# Minibinder edits against a SpoU-type methyltransferase

The target was a bacterial tRNA/rRNA methyltransferase SpoU type domain-containing protein.

Target sequence: MKDIVLIAHNIRSTHNVGSLLRTAECLGVNDVYLTGYTPYPKIADDPRLPHLANKIHNQIAKTSLGAEQYLQIIANQSLSGCINVLKRRGYEIVGLEQTNDSIDILDFKPPKALALIVGNERYGIDNDTLKLCDKVIQIPMKGRKESLNVVQATAVALYGISYLKTTFSIPNKA

Starting binder: HRRFPRMTRRERLRELLKEAREQQRAQRENGGDDDSPPFDAAFDALLDLISRLLAAEREEEEARR

Structure prediction before any mutation:
């Protein structure tokens, strides 16, 4: 029915990746894309040296607290490729970033299928990536001291988007 | 009548925003890092608040059925 995918693009910190994975699992997001230079936990057919993959996995697990086991994690793929596949499957691509044209999250009406892109802790989502988004939403700020860390912003945004996606029973089954 | 004084979706989102902003403001005033133990404890509380808001919404949905 309604479906939310998280795309974490160019996240620097294994600490933040783990927190994002725990957030995604808590909010019922099943698919998480870790793109660009975002560190990622061990995956099937991992291309990394085993010691490096294990080190990064253990760093992420400190904050994910096992959530990665319940998620489908897609890594080692290009962002534009992931976006193209998601668009063909009917997902609206939505960036979480403050821009001149961004929609206040309080006013955003989420579609039935949505992929949320969150970006670098310091630099946010680059302009080339924003051009690939169908819409951009923001969390309103009252000044620089109130700007949220990417993990907090993602948790707020996912709540704001996901709670409207109710599961319904199919009536013809009985 | 019996739907009041239940929180609206927008009210719940505002409460969550308020908590998250308070966490970030406190962290920046203390000069703390986003990956510090105090930040992690505050973020755990934010996720717990989210879980409670979702549970309240599910209870309201079930009550309508």
């Amino acid at each position: 029915m309604k479906d939310i995918v998280l795309i974490a693009h160019n996240i620097r910190s294994t600490h933040n990746v783990g927190s994002l994975l725990r957030t995604a699992e808590c909010l019922g997001v099943n698919d998480v894309y870790l793109t660009g230079y975002t560190p990622y936990p061990k995956i099937a057919d991992d291309p990394r040296l085993p010691h490096l993959a294990n080190k990064i996995h253990n760093q992420i697990a400190k904050t994910s607290l096992g959530a990665e086991q319940y998620l489908q994690i897609i890594a080692n793929q290009s962002l534009s490729g992931c976006i193209n596949v998601l668009k063909r499957r009917g997902y609206e691509i939505v960036g979480l970033e403050q821009t001149n044209d961004s929609i206040d999250i309080l006013d955003f009406k989420p579609p039935k299928a949505l992929a949320l892109i969150v970006g670098n802790e310091r630099y946010g989502i680059d302009n080339d990536t924003l051009k690939l988004c169908d819409k951009v939403i923001q969390i309103p700020m009252k000044g620089r001291k109130e700007s949220l860390n990417v993990v907090q912003a993602t948790a707020v945004a996912l709540y704001g988007i996901s709670y409207l996606k109710t599961t319904f029973s199919i009536p013809n089954k009985a | 009548h019996r739907r009041f004084p239940r929180m609206t979706r927008r009210e719940r989102l505002r409460e969550l925003l308020k908590e998250a902003r308070e966490q970030q403001r406190a962290q920046r005033e203390n000069g703390g890092d986003d990956d510090s133990p105090p930040f992690d404890a505050a973020f755990d509380a934010l996720l717990d608040l989210i879980s409670r808001l979702l549970a309240a919404e599910r209870e309201e949905e079930e009550a309508r059925r």

All structures and changes in binding described here were predicted, not measured.

## Step 1: Gln24Thr + Phe43Asp + Leu47Gln

Binder Gln24 hydrogen-bonded to the target's Ser147 backbone, Phe43 packed against target Val151, Gln152 and Ala155, and Leu47 against Arg22 and Thr23. Our calculations indicated that these edits strongly disfavored complex formation, leaving no reliable pose. Making two hydrophobic contact residues polar probably contributed.

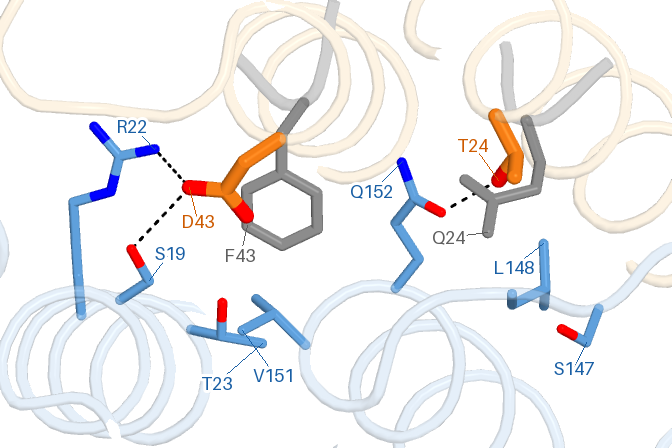
Phe43Asp and Gln24Thr near target Val151, Gln152 and Leu148, with old side chains gray, new ones orange and target residues blue. The close-ups each come from a single predicted structure, whose polar contacts are dashed; the text follows the consensus of the predictions, so the two can differ.

## Step 2: Leu13Phe + Leu54Ile

Leu13 touched target Leu106 and Gly160, and Leu54 touched Tyr159 and Tyr163. The predicted effect was stronger binding, and this variant became the current lead. Phe13 additionally reached target Ile105, Val156, Tyr159 and Leu164, while Ile54 kept the same partners. The ring plausibly filled a hydrophobic pocket better, outweighing some contacts lost elsewhere, though neither edit was tested alone.

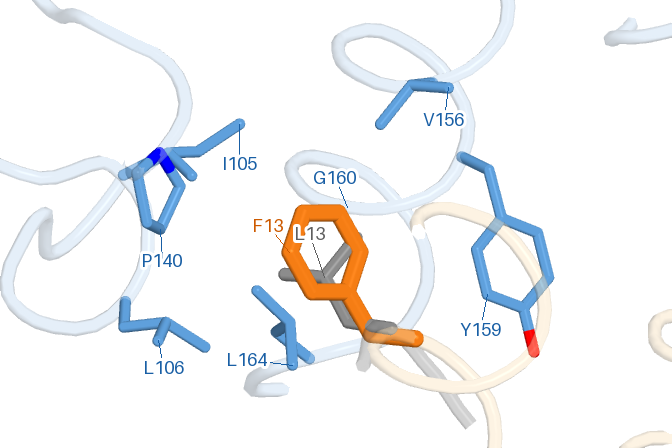
Leu13Phe among target Ile105, Leu106, Val156 and Tyr159.

## Step 3: Ile50Lys

Ile50 rested on target Leu27 and Ala155. Relative to the current lead, predicted affinity fell sharply, and the binder could not be placed with confidence. Burying a charge against these nonpolar residues was the probable cost.

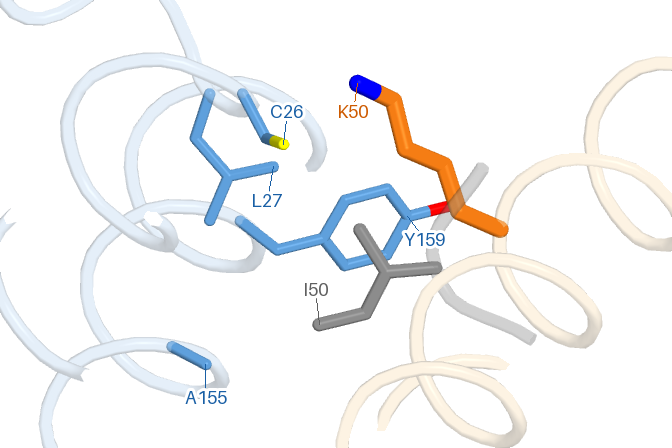
Ile50Lys near target Leu27 and Ala155.

## Step 4: Arg12Lys + Ile54Gln + Glu57Ile

Arg12 grazed target Tyr159, Ile54 packed against Tyr159 and Tyr163, and Glu57 brushed Tyr163. The set was computed to be favorable for binding and was carried forward. Gln54 hydrogen-bonded to target Tyr163 and the Cys26 backbone, Ile57 packed against Tyr163, and Lys12 remained marginal. Tyrosine offers both a polar group and a nonpolar face, and the new pair may have exploited both.

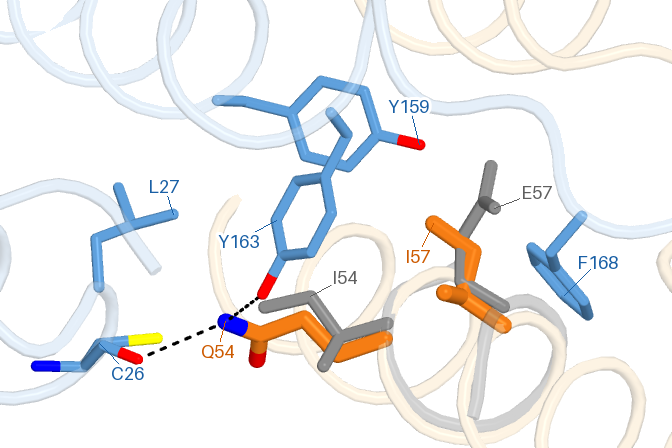
Ile54Gln and Glu57Ile near target Cys26 and Tyr163.

## Step 5: Leu17Phe + Gln27Gly + Asp44Gly

Leu17 contacted target Ile139, Gln27 skimmed Asn149, and Asp44 formed a salt bridge with Arg22. Modelled binding was greatly diminished, with no dependable pose. Glycine could have destabilized both binder helices, although the lost salt bridge or a crowded Phe17 might also have mattered.

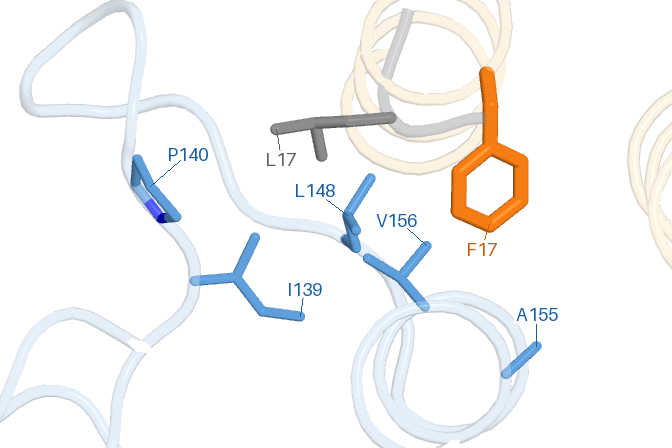
Leu17Phe, overlaid on the earlier design's pose, near target Ile139.

## Step 6: Arg10Phe + Leu47Pro + Arg64Val

Arg10 and Arg64 packed against target Leu106 and Phe168, respectively, and hydrogen-bonded to their backbones. Leu47 touched target Arg22. The calculations weighed heavily against complex formation and gave no clear pose. Proline probably disrupted the binder's second helix, and neither arginine replacement could form side-chain hydrogen bonds.

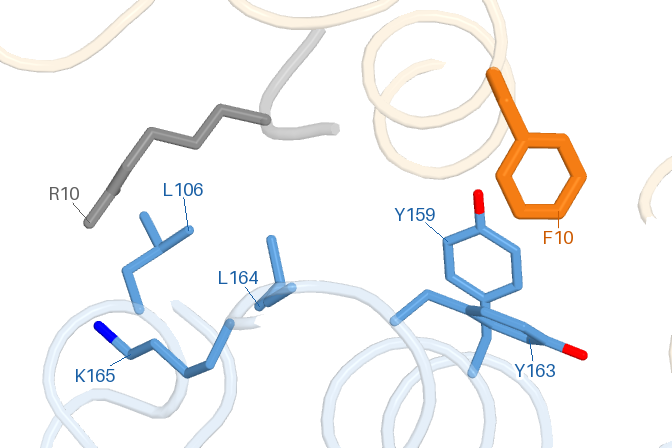
Arg10Phe, overlaid on the earlier design's pose, near target Leu106 and Lys165.

## Step 7: Phe13Tyr + Leu16Val

Phe13 occupied the pocket around target Leu106, and Leu16 lay against Val156 and Tyr159. The expected effect was much weaker binding. Most contacts survived, but Tyr13 lost target Ile105, and binder Arg9 and Arg10 lost some packing. A buried hydroxyl or valine's poorer helix propensity might explain so large a drop.

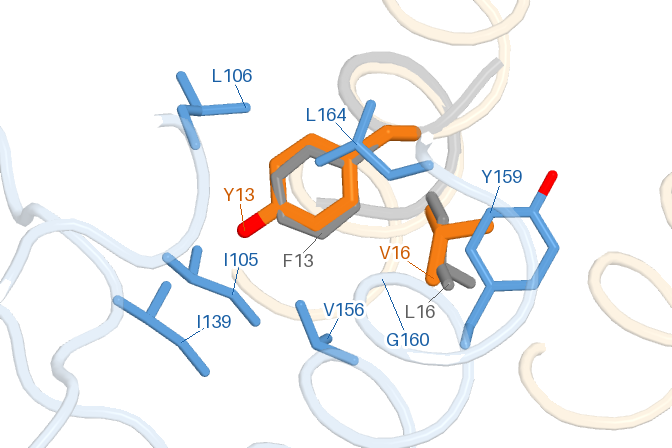
Phe13Tyr and Leu16Val near target Ile105, Val156 and Tyr159.

## Step 8: Arg25Leu + Leu47Tyr

Arg25 made slight contact with target Glu146, and Leu47 packed against Arg22. Predicted affinity dropped far below the current lead's, and the pose became uncertain. Tyrosine may have been too bulky here, while Leu25 gave up a complementary charge.

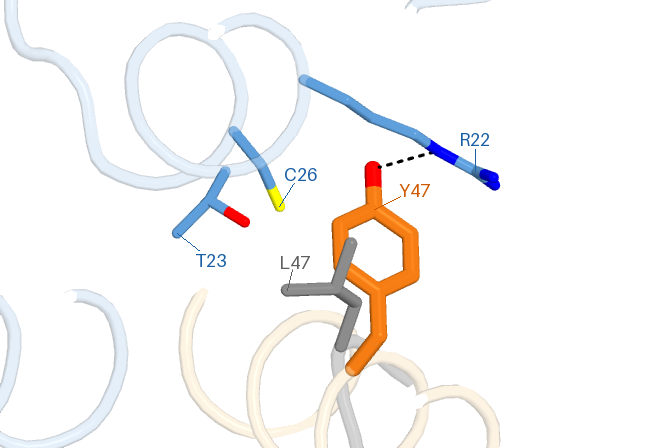
Leu47Tyr near target Arg22, Thr23 and Cys26.

## Step 9: Phe13Gln + Arg21Tyr + Gln23Val

Phe13 filled its hydrophobic pocket, Arg21 hydrogen-bonded to the target's Pro140 backbone, and Gln23 grazed target Gln152. The combination was predicted to be highly unfavorable, and no trustworthy complex emerged. Placing a polar amide in the pocket seemed the likeliest cause.

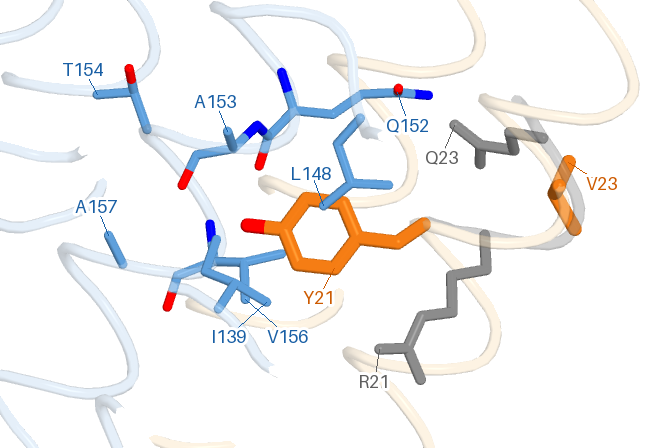
Arg21Tyr and Gln23Val, overlaid on the earlier design's pose, near target Leu148 and Gln152.

## Step 10: Arg21Lys + Gln54Glu + Arg64Phe

Arg21 and Arg64 hydrogen-bonded to the target backbone at Pro140 and Phe168, and Gln54 to Cys26 and Tyr163. Computed binding was severely reduced, without a credible pose. Glutamate and phenylalanine lack side-chain donors, so lost hydrogen bonds may have been responsible.

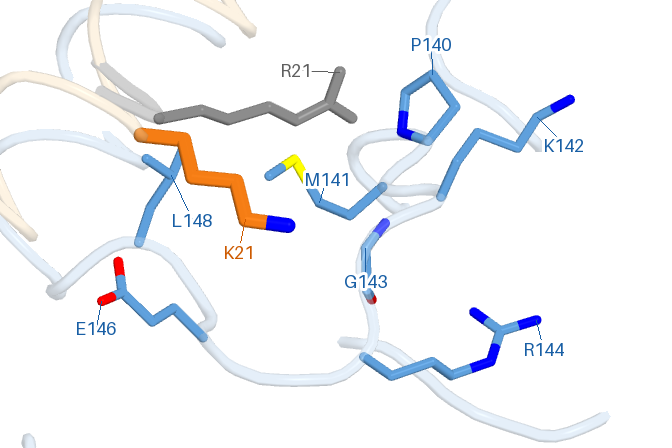
Arg21Lys near target Pro140 and Lys142.

## Step 11: Pro38Glu

Pro38 had no consistent contact with the target. Our calculations indicated that the edit favored complex formation, making this the current lead. Glu38 also stayed clear, but its neighbor Phe39 gained packing against target Gln152. The benefit was presumably indirect, perhaps from resettling the start of the second helix.

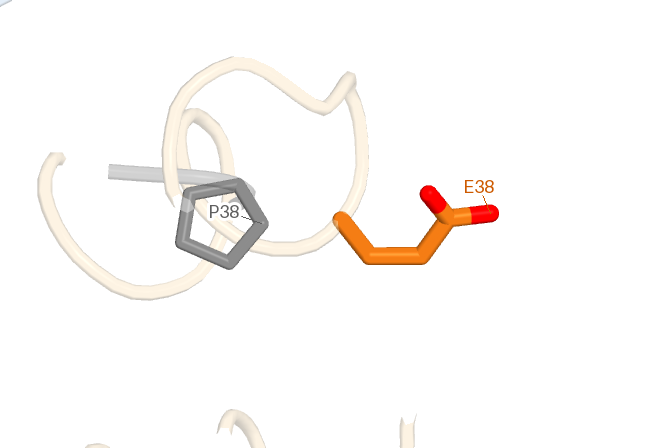
Pro38Glu, with the old binder overlaid on the new pose and no target residue close enough to draw.

## Step 12: Arg9Pro + Phe43Gln + Arg58Leu

Arg9 hydrogen-bonded to the target's Tyr163 backbone and touched Thr166, Phe43 covered target Val151, Gln152 and Ala155, and Arg58 had no regular partner. The predicted result was far weaker binding. Pro9 touched target Leu164 instead, and Leu58 remained unengaged. Gln43 hydrogen-bonded to target Thr23 but kept only Val151 of its old partners, probably a poor exchange for the ring.

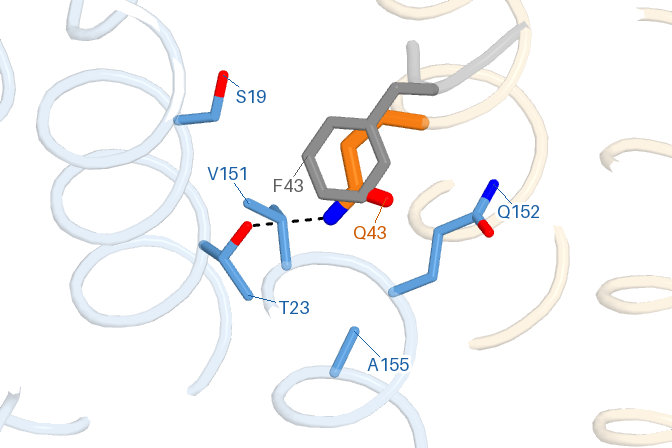
Phe43Gln near target Thr23, Val151 and Ala155.

## Step 13: Arg21Tyr

Arg21 donated a hydrogen bond to the target's Pro140 backbone. Predicted affinity was about level with the current lead's, and the edit was not kept. Tyr21 preserved that bond and added packing against target Lys142, Glu146 and Leu148, without evident benefit. This tolerance suggested that the other edits had caused the loss in step 9.

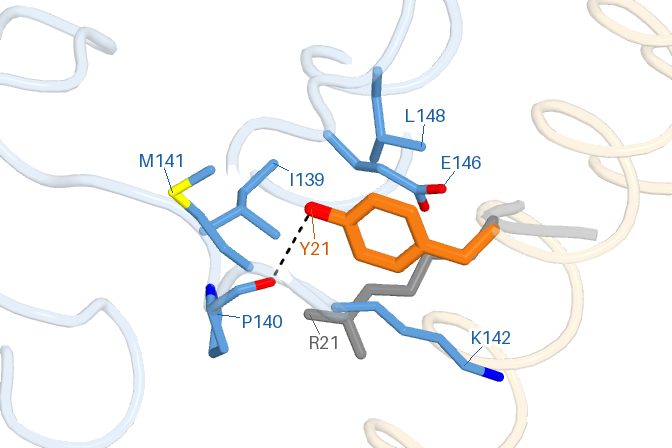
Arg21Tyr near target Pro140, Lys142, Glu146 and Leu148.

## Step 14: Phe43Gln + Leu47Met

Phe43 sat on target Val151, Gln152 and Ala155, and Leu47 on Thr23. The pair was computed to be unfavorable for binding. Gln43 again bonded to target Thr23, and Met47 extended to Cys26, but these gains apparently did not replace the aromatic packing.

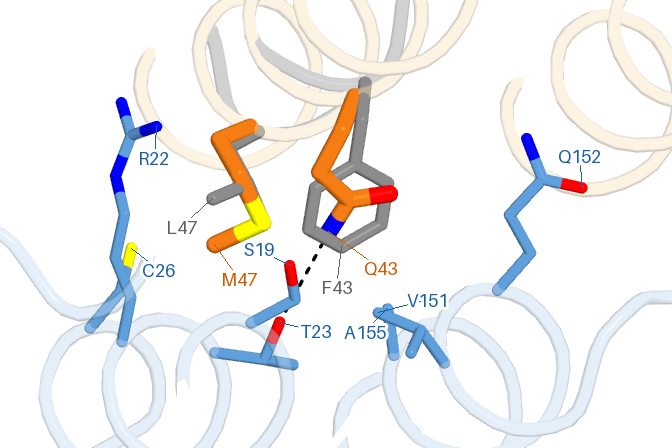
Phe43Gln and Leu47Met near target Thr23, Cys26 and Val151.

## Step 15: Phe39Met + Asp44Ser + Gln54Ile

Phe39 packed against target Asn149 and Gln152, Asp44 paired with Arg22, and Gln54 hydrogen-bonded to Tyr163. Modelled binding was essentially unaffected, so the current lead stayed. Met39 disengaged, Ser44 hydrogen-bonded to target Arg22, and Ile54 packed against Tyr159 and Tyr163. These positions seemed tolerant, although gains and losses could have cancelled.

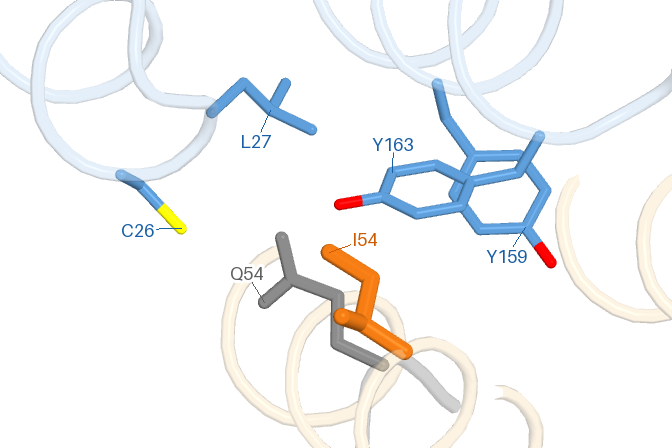
Gln54Ile near target Tyr159 and Tyr163.

## Step 16: Asp40Asn + Phe43Gln

Asp40 hydrogen-bonded to target His15, and Phe43 packed around Val151. The calculations indicated that the edits disfavored complex formation. Asn40 kept its bond, whereas Gln43 bonded to target Thr23 but lost the ring's packing, and binder Ile50 lost target Ala155. Every variant with Gln43 had fared worse, implicating that edit without isolating it.

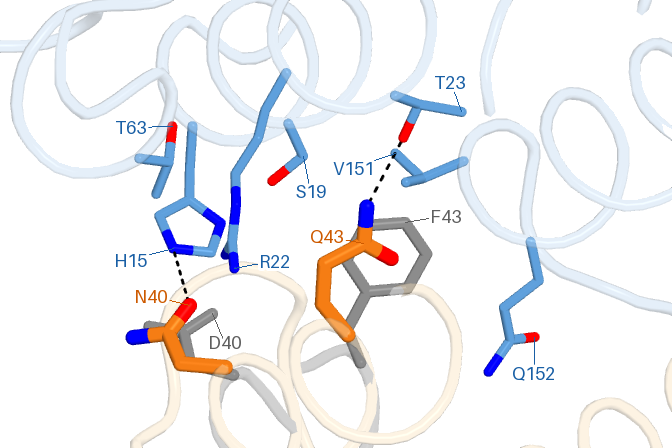
Phe43Gln and Asp40Asn near target His15, Thr23 and Val151.

## Step 17: Leu16Gly + Arg21His + Arg28Glu

Leu16 contacted target Val156 and Tyr159, while Arg21 and Arg28 hydrogen-bonded to the backbone of Pro140 and Lys145. The expected effect was much weaker binding, and no convincing pose was found. Gly16 removed a hydrophobic side chain and probably loosened the helix, and Glu28 may have been repelled by target Glu146.

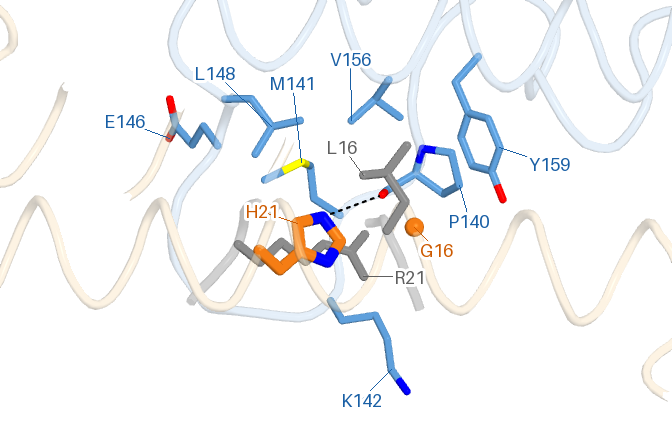
Arg21His and Leu16Gly near target Pro140, Val156 and Tyr159.

## Step 18: Arg9Pro + Ser51Leu

Arg9 engaged target Tyr163 and Thr166, and Ser51 just reached Cys26. Predicted affinity was neither clearly raised nor lowered, and the edits were dropped. Pro9 packed against target Leu164 and Leu51 against Cys26. Unless Leu51 was compensating, Pro9 was unlikely to explain the loss in step 12.

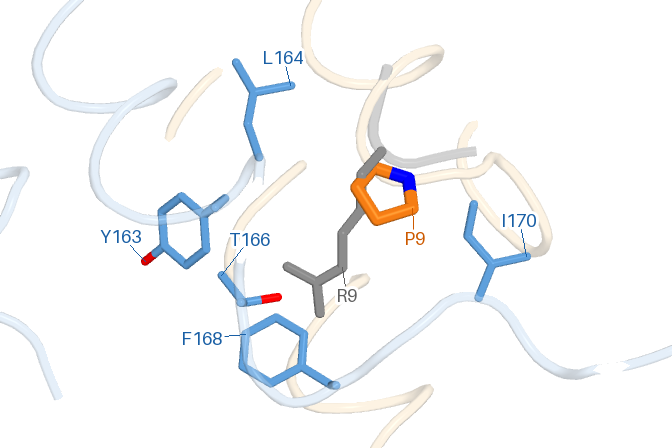
Arg9Pro near target Tyr163, Leu164 and Thr166.

## Final design

The best design came from step 11 and carried Arg12Lys + Leu13Phe + Pro38Glu + Leu54Gln + Glu57Ile. It had a confidently modelled interface and was predicted to bind far better than the starting binder.

Final sequence: HRRFPRMTRREKFRELLKEAREQQRAQRENGGDDDSPEFDAAFDALLDLISRLQAAIREEEEARR

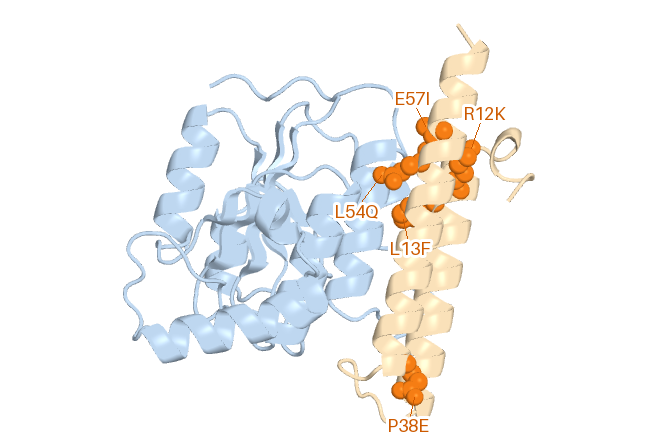
The final complex, with the target pale blue, the binder pale orange and side chains that differ from the start as orange spheres.

## What the target favored

The predictions favored a hydrophobic core spanning both binder helices: Phe13 in the target's Leu106 pocket, Leu16 against Val156 and Tyr159, Phe43 over Val151 and Ala155, Leu47 on Thr23, and Ile50 on Leu27. Of these, only position 50 was tested alone, so the other preferences were inferred from combined edits.

The rim allowed more choice. Binder position 21 accepted arginine or tyrosine as a donor to the target's Pro140 backbone. Target Tyr163 suited binder Ile57 beside either glutamine or isoleucine at 54. Glu38 was preferred to proline despite making no steady contact.

The predictions argued against polar or charged side chains at binder positions 13, 43 and 50, shrinking Leu16, and placing glycine or proline mid-helix. A new hydrogen bond did not appear to repay lost core packing.